The target is the UPF0735 ACT domain-containing protein NT01CX_1681 from Eubacteriales.

Target sequence: MDKYLIINTKILPEVFGKVLQAKELLRTGKAKDITEASKIVGISRSSYYKYKDFVFSVLEGTHVQKATIGFLLSHKAGTLSRILDRIAQINGNILTINQDIPVNNAASVTITFDISNMVVELNEFLREMQEMDNVVKVSLIAME

Starting minibinder sequence: SPPRPFTMELFENALREGKRQAEAANPDIRFADYALEGWSGPLLRDADGRPFWLIIVRLRHRKNGDLLILQVVVSNEGRVRVADVEIIPNPNR

The predicted pose of the binder on its target:
Amino acid sequence: MDKYLIINTKILPEVFGKVLQAKELLRTGKAKDITEASKIVGISRSSYYKYKDFVFSVLEGTHVQKATIGFLLSHKAGTLSRILDRIAQINGNILTINQDIPVNNAASVTITFDISNMVVELNEFLREMQEMDNVVKVSLIAME
Amino acid sequence: SPPRPFTMELFENALREGKRQAEAANPDIRFADYALEGWSGPLLRDADGRPFWLIIVRLRHRKNGDLLILQVVVSNEGRVRVADVEIIPNPNR
């Protein structure tokens, strides 16, 4: 059974963060092989192999420019789909979506997306979303 | 290769197929007894750097209030696999 957990790295053994760093070195070419990557981050090859297939970073921690936007949507089918389609149309690449229990008959949705190649200014996009039918509120939560 | 874009079609297909696979593997579970409460969908990379979606779905039992957490993986090729099914009993039951 492949159960996944999302855990703040502050409470995890350091070896997990080092495995993730070694993976990044290999992915970016800053290390040519597992031996070199493991040496750079200070773990054994054995530890790397033990954990590499079980420890993952969320892609929103990558080296991309990101925005996290909160939406409060009235309970009408199709509104979230229109928001996602619009983000795709303007070259936003979605990294994470979260939808929580409705509050006062409105759905709370949080979307994190890559804005590095976005062809619309973020403030203009926010104004567009606020004017969209069935969007009660739009909030910029974070930008990195 | 670039990540598969997240769409509501991707989510709905992942949920539908995930429910089907979970019922097949767990005959005591009937998803008709559960209502969707919320979900999240982080984009992750596997050990080879290939992207995949992890869809984590929370469902509430309509009668007894038990929480079912369904984890579904959608590969970049669009293949759907159930990663985990967990039922957390309602503490007031």

All structures and binding outcomes here are computed predictions, not measurements.

The first candidate carries P42H in binder strand 1, where proline grazes target I6, V58, L95 and T96. The mutation is expected to improve binding, and this candidate becomes the parent for further mutations. H42 rests against target I6, so the gain may come from a ring that reaches farther, or from a backbone better suited to a strand.

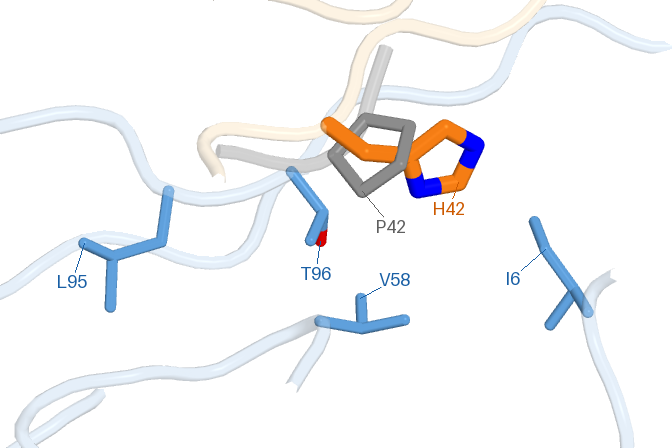
P42H beside target I6, V58, L95 and T96, with the old side chain gray, the new one orange and target residues blue. These views use one predicted model apiece and draw its polar contacts as dashes; the text goes by what most predictions agree on, which may be fewer bonds.

E37V/G41N/D46F alters strand 1, where E37 contacts target I101, G41 shares a backbone hydrogen bond with target I97, and D46 brushes target F56. Relative to the parent, the set seems to strongly disfavor complex formation and is dropped. No reliable pose emerges, so crowding of the paired strands by asparagine is only a possibility.

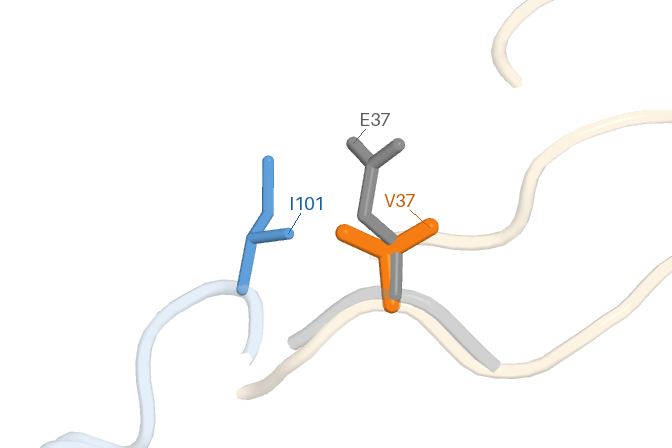
E37V near target I101, with the variant overlaid on the parent's pose.

R16E reverses a charge in binder helix 1, at a site without lasting target contact. The complex seems about as tightly bound, and the parent stays. Glutamate also makes no stable contact, which probably explains the indifference.

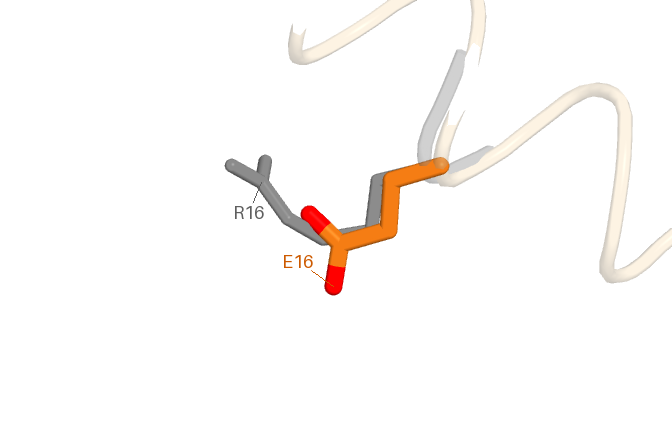
R16E, with no target residue close enough to show.

In N13E/R81H/A83V, helix residue N13 lies off the interface, while in strand 4 R81 forms a salt bridge with target D2 and A83 contacts target D2 and Y4. Affinity is estimated to be close to the parent's, and the mutations are not kept. None of the new residues engages the target, suggesting that these strand 4 contacts contribute little.

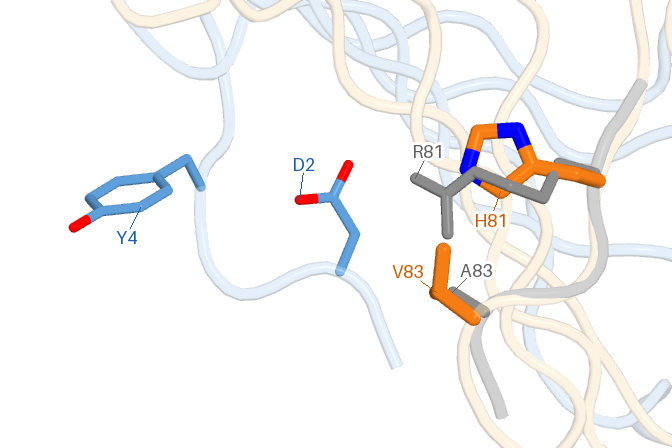
A83V and R81H with target D2 and Y4.

F6L/F52E/R81Y replaces a loop phenylalanine lying against target L84, I94 and I97, a strand 2 phenylalanine on target F56, and the arginine paired with target D2. The combination is expected to improve binding and becomes the parent. L6 retains target I94 and I97, E52 only skims target Y4, and Y81 has no steady partner. Elsewhere, binder L36 takes over from E37 in packing against target I101, and binder L43 and R45 reach target L59. This candidate alone cannot show which mutation is responsible.

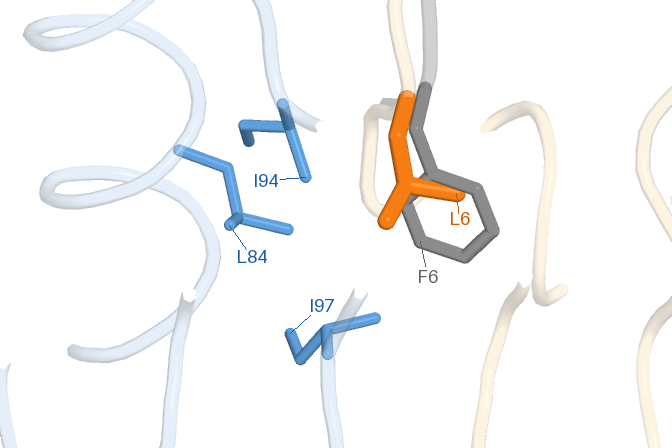
F6L with target L84, I94 and I97.

T7N/E37W/S40I changes a loop threonine that grazes target L84 and D85, a glutamate whose backbone bonds to target I101, and a serine against target N98. Complex formation seems strongly disfavored relative to the parent, which is retained. The candidate cannot be placed with confidence. Bulkier side chains may obstruct the pairing of strand 1, but no contacts are available to confirm this.

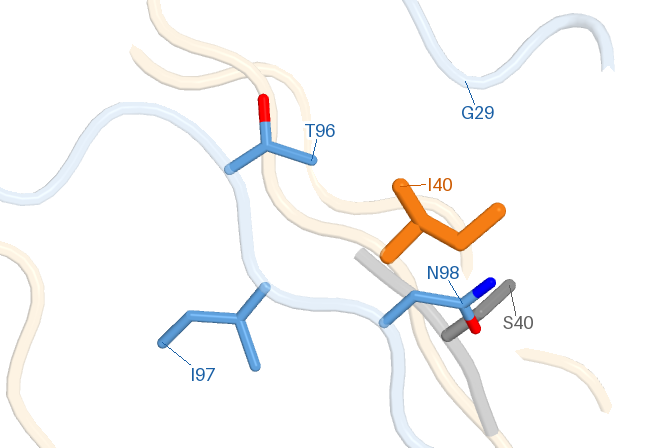
S40I with target G29, T96, I97 and N98.

L36E/L44M/R45L acts on strand 1, where L36 meets target I101, L44 meets target Y4 and V58, and R45 meets target L59. The complex seems more loosely bound, and the set is discarded. The pose shifts, all three positions disengage, and binder L43 loses target L59. Reduced nonpolar packing is a plausible cause, since a charged glutamate, for instance, is a poor partner for isoleucine.

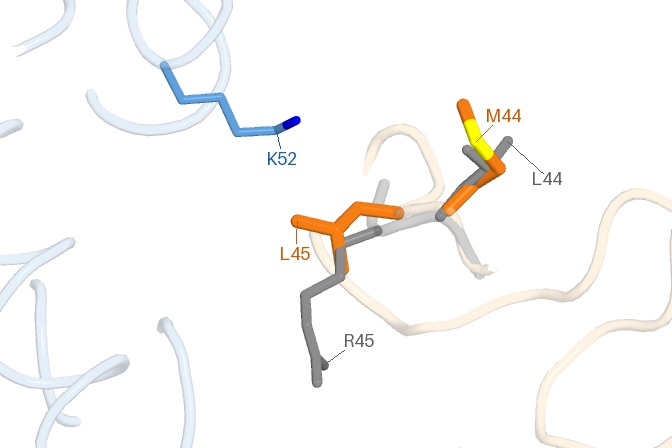
R45L and L44M near target K52, with the parent overlaid on the new pose.

In I56M/A83D/E86V, strand 2 residue I56 lightly touches target I6, while in strand 4 A83 contacts target Y4 and E86 forms a salt bridge with target K3. Affinity is estimated to be lower than that of the parent, which stays. The binder shifts, losing these contacts and its packing against target L59. The missing salt bridge, or repulsion between the new aspartate and target D2, may contribute.

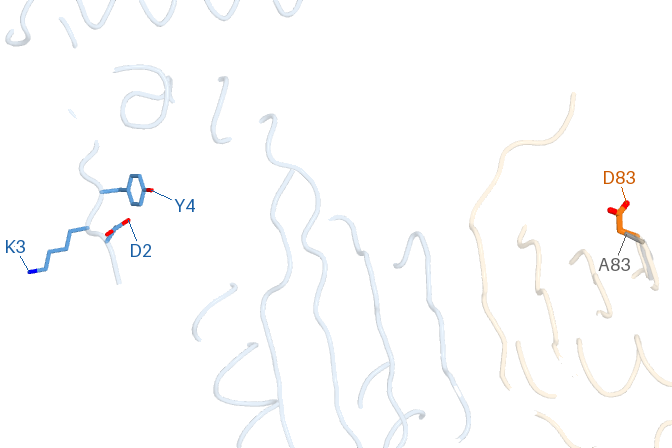
A83D with target D2, K3 and Y4.

L6F/W39K/A83S replaces the leucine on target I94 and I97, the alanine on target Y4, and a strand 1 tryptophan that lies against target I97 and Q99 and hydrogen-bonds to the latter. The set is expected to weaken binding greatly and is rejected. In a shifted pose, F6 contacts target L84 and I97, and S83 disengages. K39 keeps the hydrogen bonds to target Q99 but not the packing, which points to the lost indole surface as one likely cause.

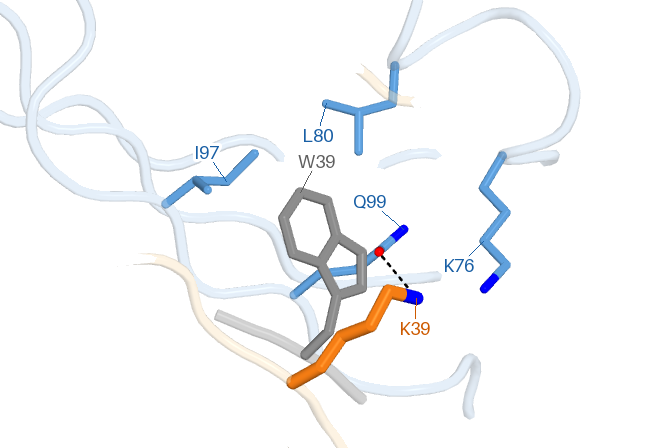
W39K with target K76, L80, I97 and Q99.

G41A adds a methyl group where the binder backbone pairs with target I97. Relative to the parent, it seems to disfavor complex formation and is set aside. The backbone bond survives, but binder E37 replaces L36 against target I101, and binder R45 leaves target L59. The cost may arise from this rearrangement along the strand.

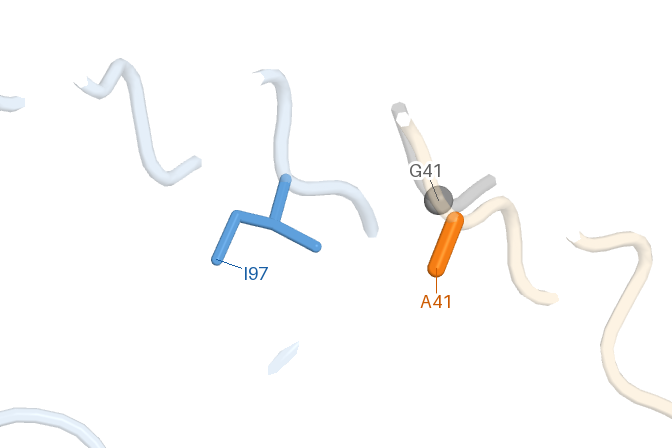
G41A beside target I97.

L6F/G41A/Q71K combines that alanine with changes to L6, which contacts target I94 and I97, and strand 3 residue Q71, which rests on target Y4 and bonds to its backbone. The complex seems more tightly bound, and this candidate becomes the parent. The pose shifts: F6 covers target L84 and I97, A41 keeps its backbone bond, and K71 has no stable contact. Binder W39 gains target L80 and binder E37 displaces L36 at target I101, while contacts with target L59 lapse. Since G41A alone is unfavorable, the benefit appears to depend on context, perhaps a pose that seats the aromatic rings better against the target helix.

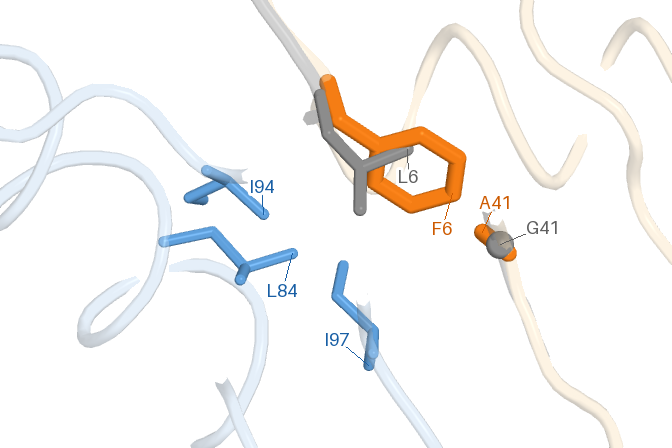
L6F and G41A with target L84, I94 and I97.

G38H/S40L/L43I alters strand 1, where G38 brushes target Q99, S40 contacts target N98, and L43 both packs and pairs backbones with target L95. Affinity is estimated to be far below that of the parent, which is retained. L40 and I43 preserve their contacts, and H38 hydrogen-bonds to target N98, but binder E37 loses its backbone bond to target I101. Added bulk may loosen this end of the strand pairing.

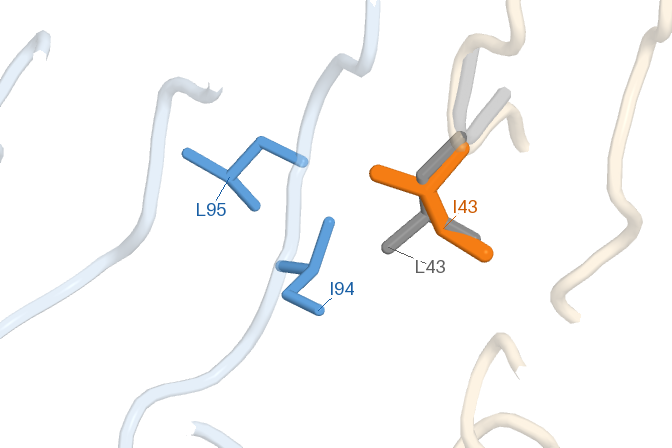
L43I with target I94 and L95.

M8Q/A41Q/W53M changes a helix 1 methionine nestled against target L80, S81 and L84, the alanine paired with target I97, and a strand 2 tryptophan on target I94 and L95. It is expected to weaken binding sharply and is dropped. No dependable pose is found. A polar amide facing leucines, crowding at position 41 and loss of the indole could each contribute.

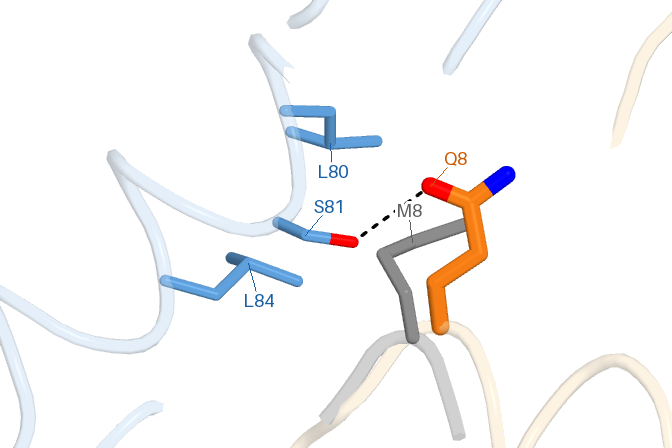
M8Q with target L80, S81 and L84.

W53I changes only the tryptophan covering target I94 and L95. Relative to the parent, it seems to disfavor complex formation and is not kept. I53 makes no lasting contact, suggesting that a nonpolar side chain here also needs the reach and breadth of the indole.

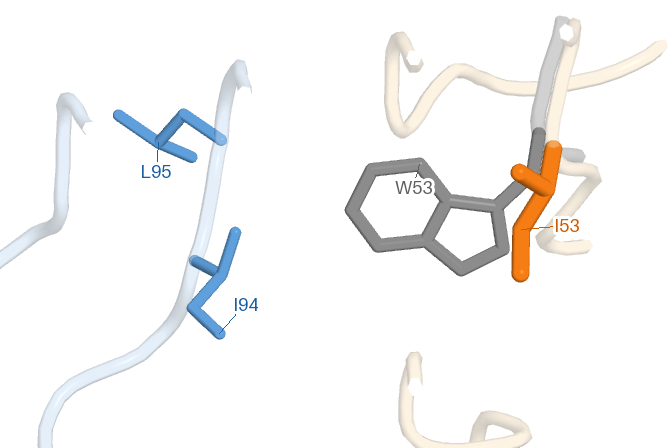
W53I with target I94 and L95.

E52F restores the starting residue at a strand 2 site that now has no steady target contact. The complex seems much more loosely bound, so glutamate stays. F52 finds no partner either, and the contacts do not explain the result. It does hint that F52E contributes to the predicted gain from F6L/F52E/R81Y.

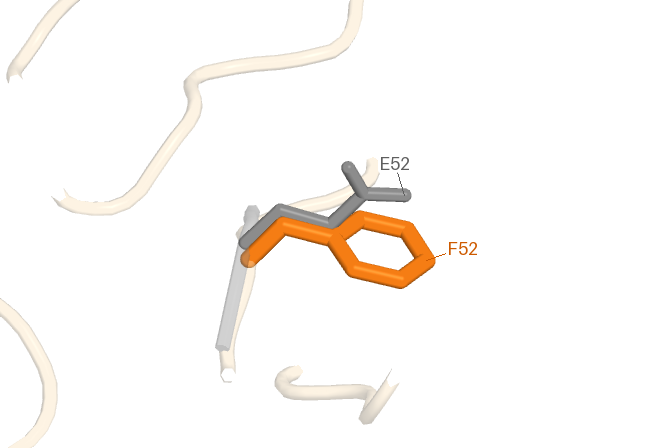
E52F, with no target residue near enough to show.

In T7V/E37Y/W53M, T7 skims target L84 and D85, E37 packs and pairs backbones with target I101, and W53 covers target I94 and L95. Estimated affinity is far lower than the parent's, and the set is rejected. Y37 preserves its contacts and V7 reaches target I97, but M53 disengages, binder F6 loses target L84 and I97, and binder M8 loses target S81. Disruption of both nonpolar patches probably accounts for the large drop.

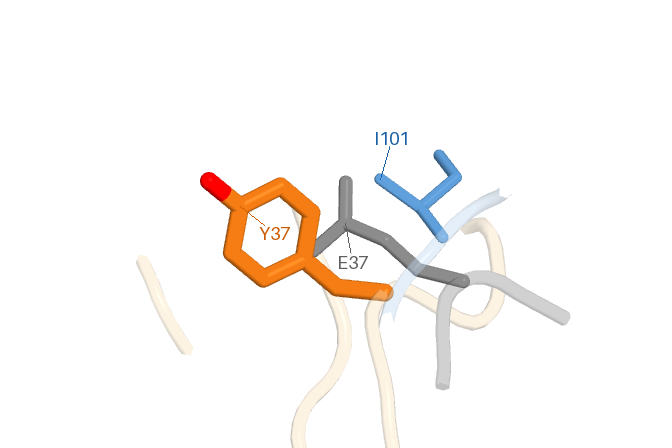
E37Y beside target I101.

W39F shrinks the ring that lies against target L80, I97 and Q99 and hydrogen-bonds to Q99. It is expected to weaken binding, and tryptophan is retained. F39 keeps the packing partners and the backbone bond but loses the additional hydrogen bond. The missing indole NH, perhaps together with the smaller surface, is the likely reason.

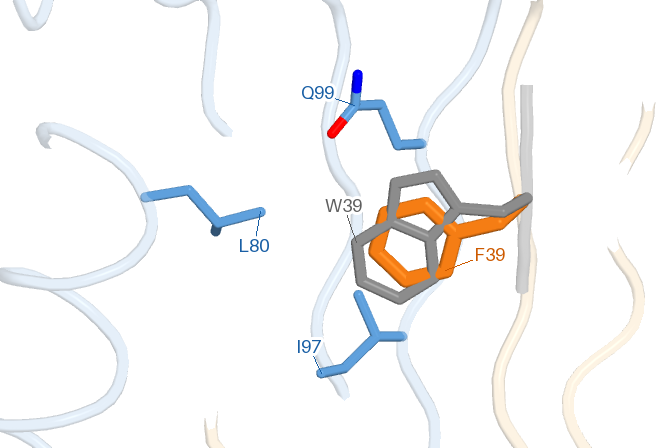
W39F with target L80, I97 and Q99.

The best design is the parent produced by L6F/G41A/Q71K. It differs from the start by G41A/P42H/F52E/Q71K/R81Y and is predicted to bind far better, through a confidently modelled interface.

Final sequence: SPPRPFTMELFENALREGKRQAEAANPDIRFADYALEGWSAHLLRDADGRPEWLIIVRLRHRKNGDLLILKVVVSNEGRVYVADVEIIPNPNR

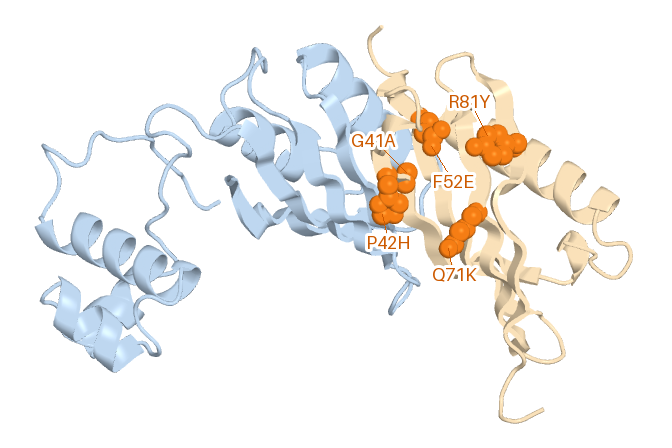
The final complex, with the target pale blue, the binder pale orange and side chains that differ from the start as orange spheres.

The predictions favor a binder strand that pairs with the target's, with backbone bonds from binder positions 37, 39, 41 and 43 to target I101, Q99, I97 and L95, respectively. Large nonpolar side chains flank this pairing: F6 on target L84 and I97, M8 on target L80, S81 and L84, and W53 on target I94 and L95. Binder position 39 favors tryptophan, which supplies both packing and a hydrogen bond. Histidine is preferred to proline at 42, and glutamate to phenylalanine at 52, although neither holds a steady contact in the final model.

The predictions argue against shrinking either tryptophan and, on the weaker evidence of combined mutations, against a polar residue at binder position 8 or added bulk at 38, 40 and 41. Alanine at 41 is favored only alongside L6F/Q71K. The starting salt bridges to target D2 and K3 appear dispensable in the final pose.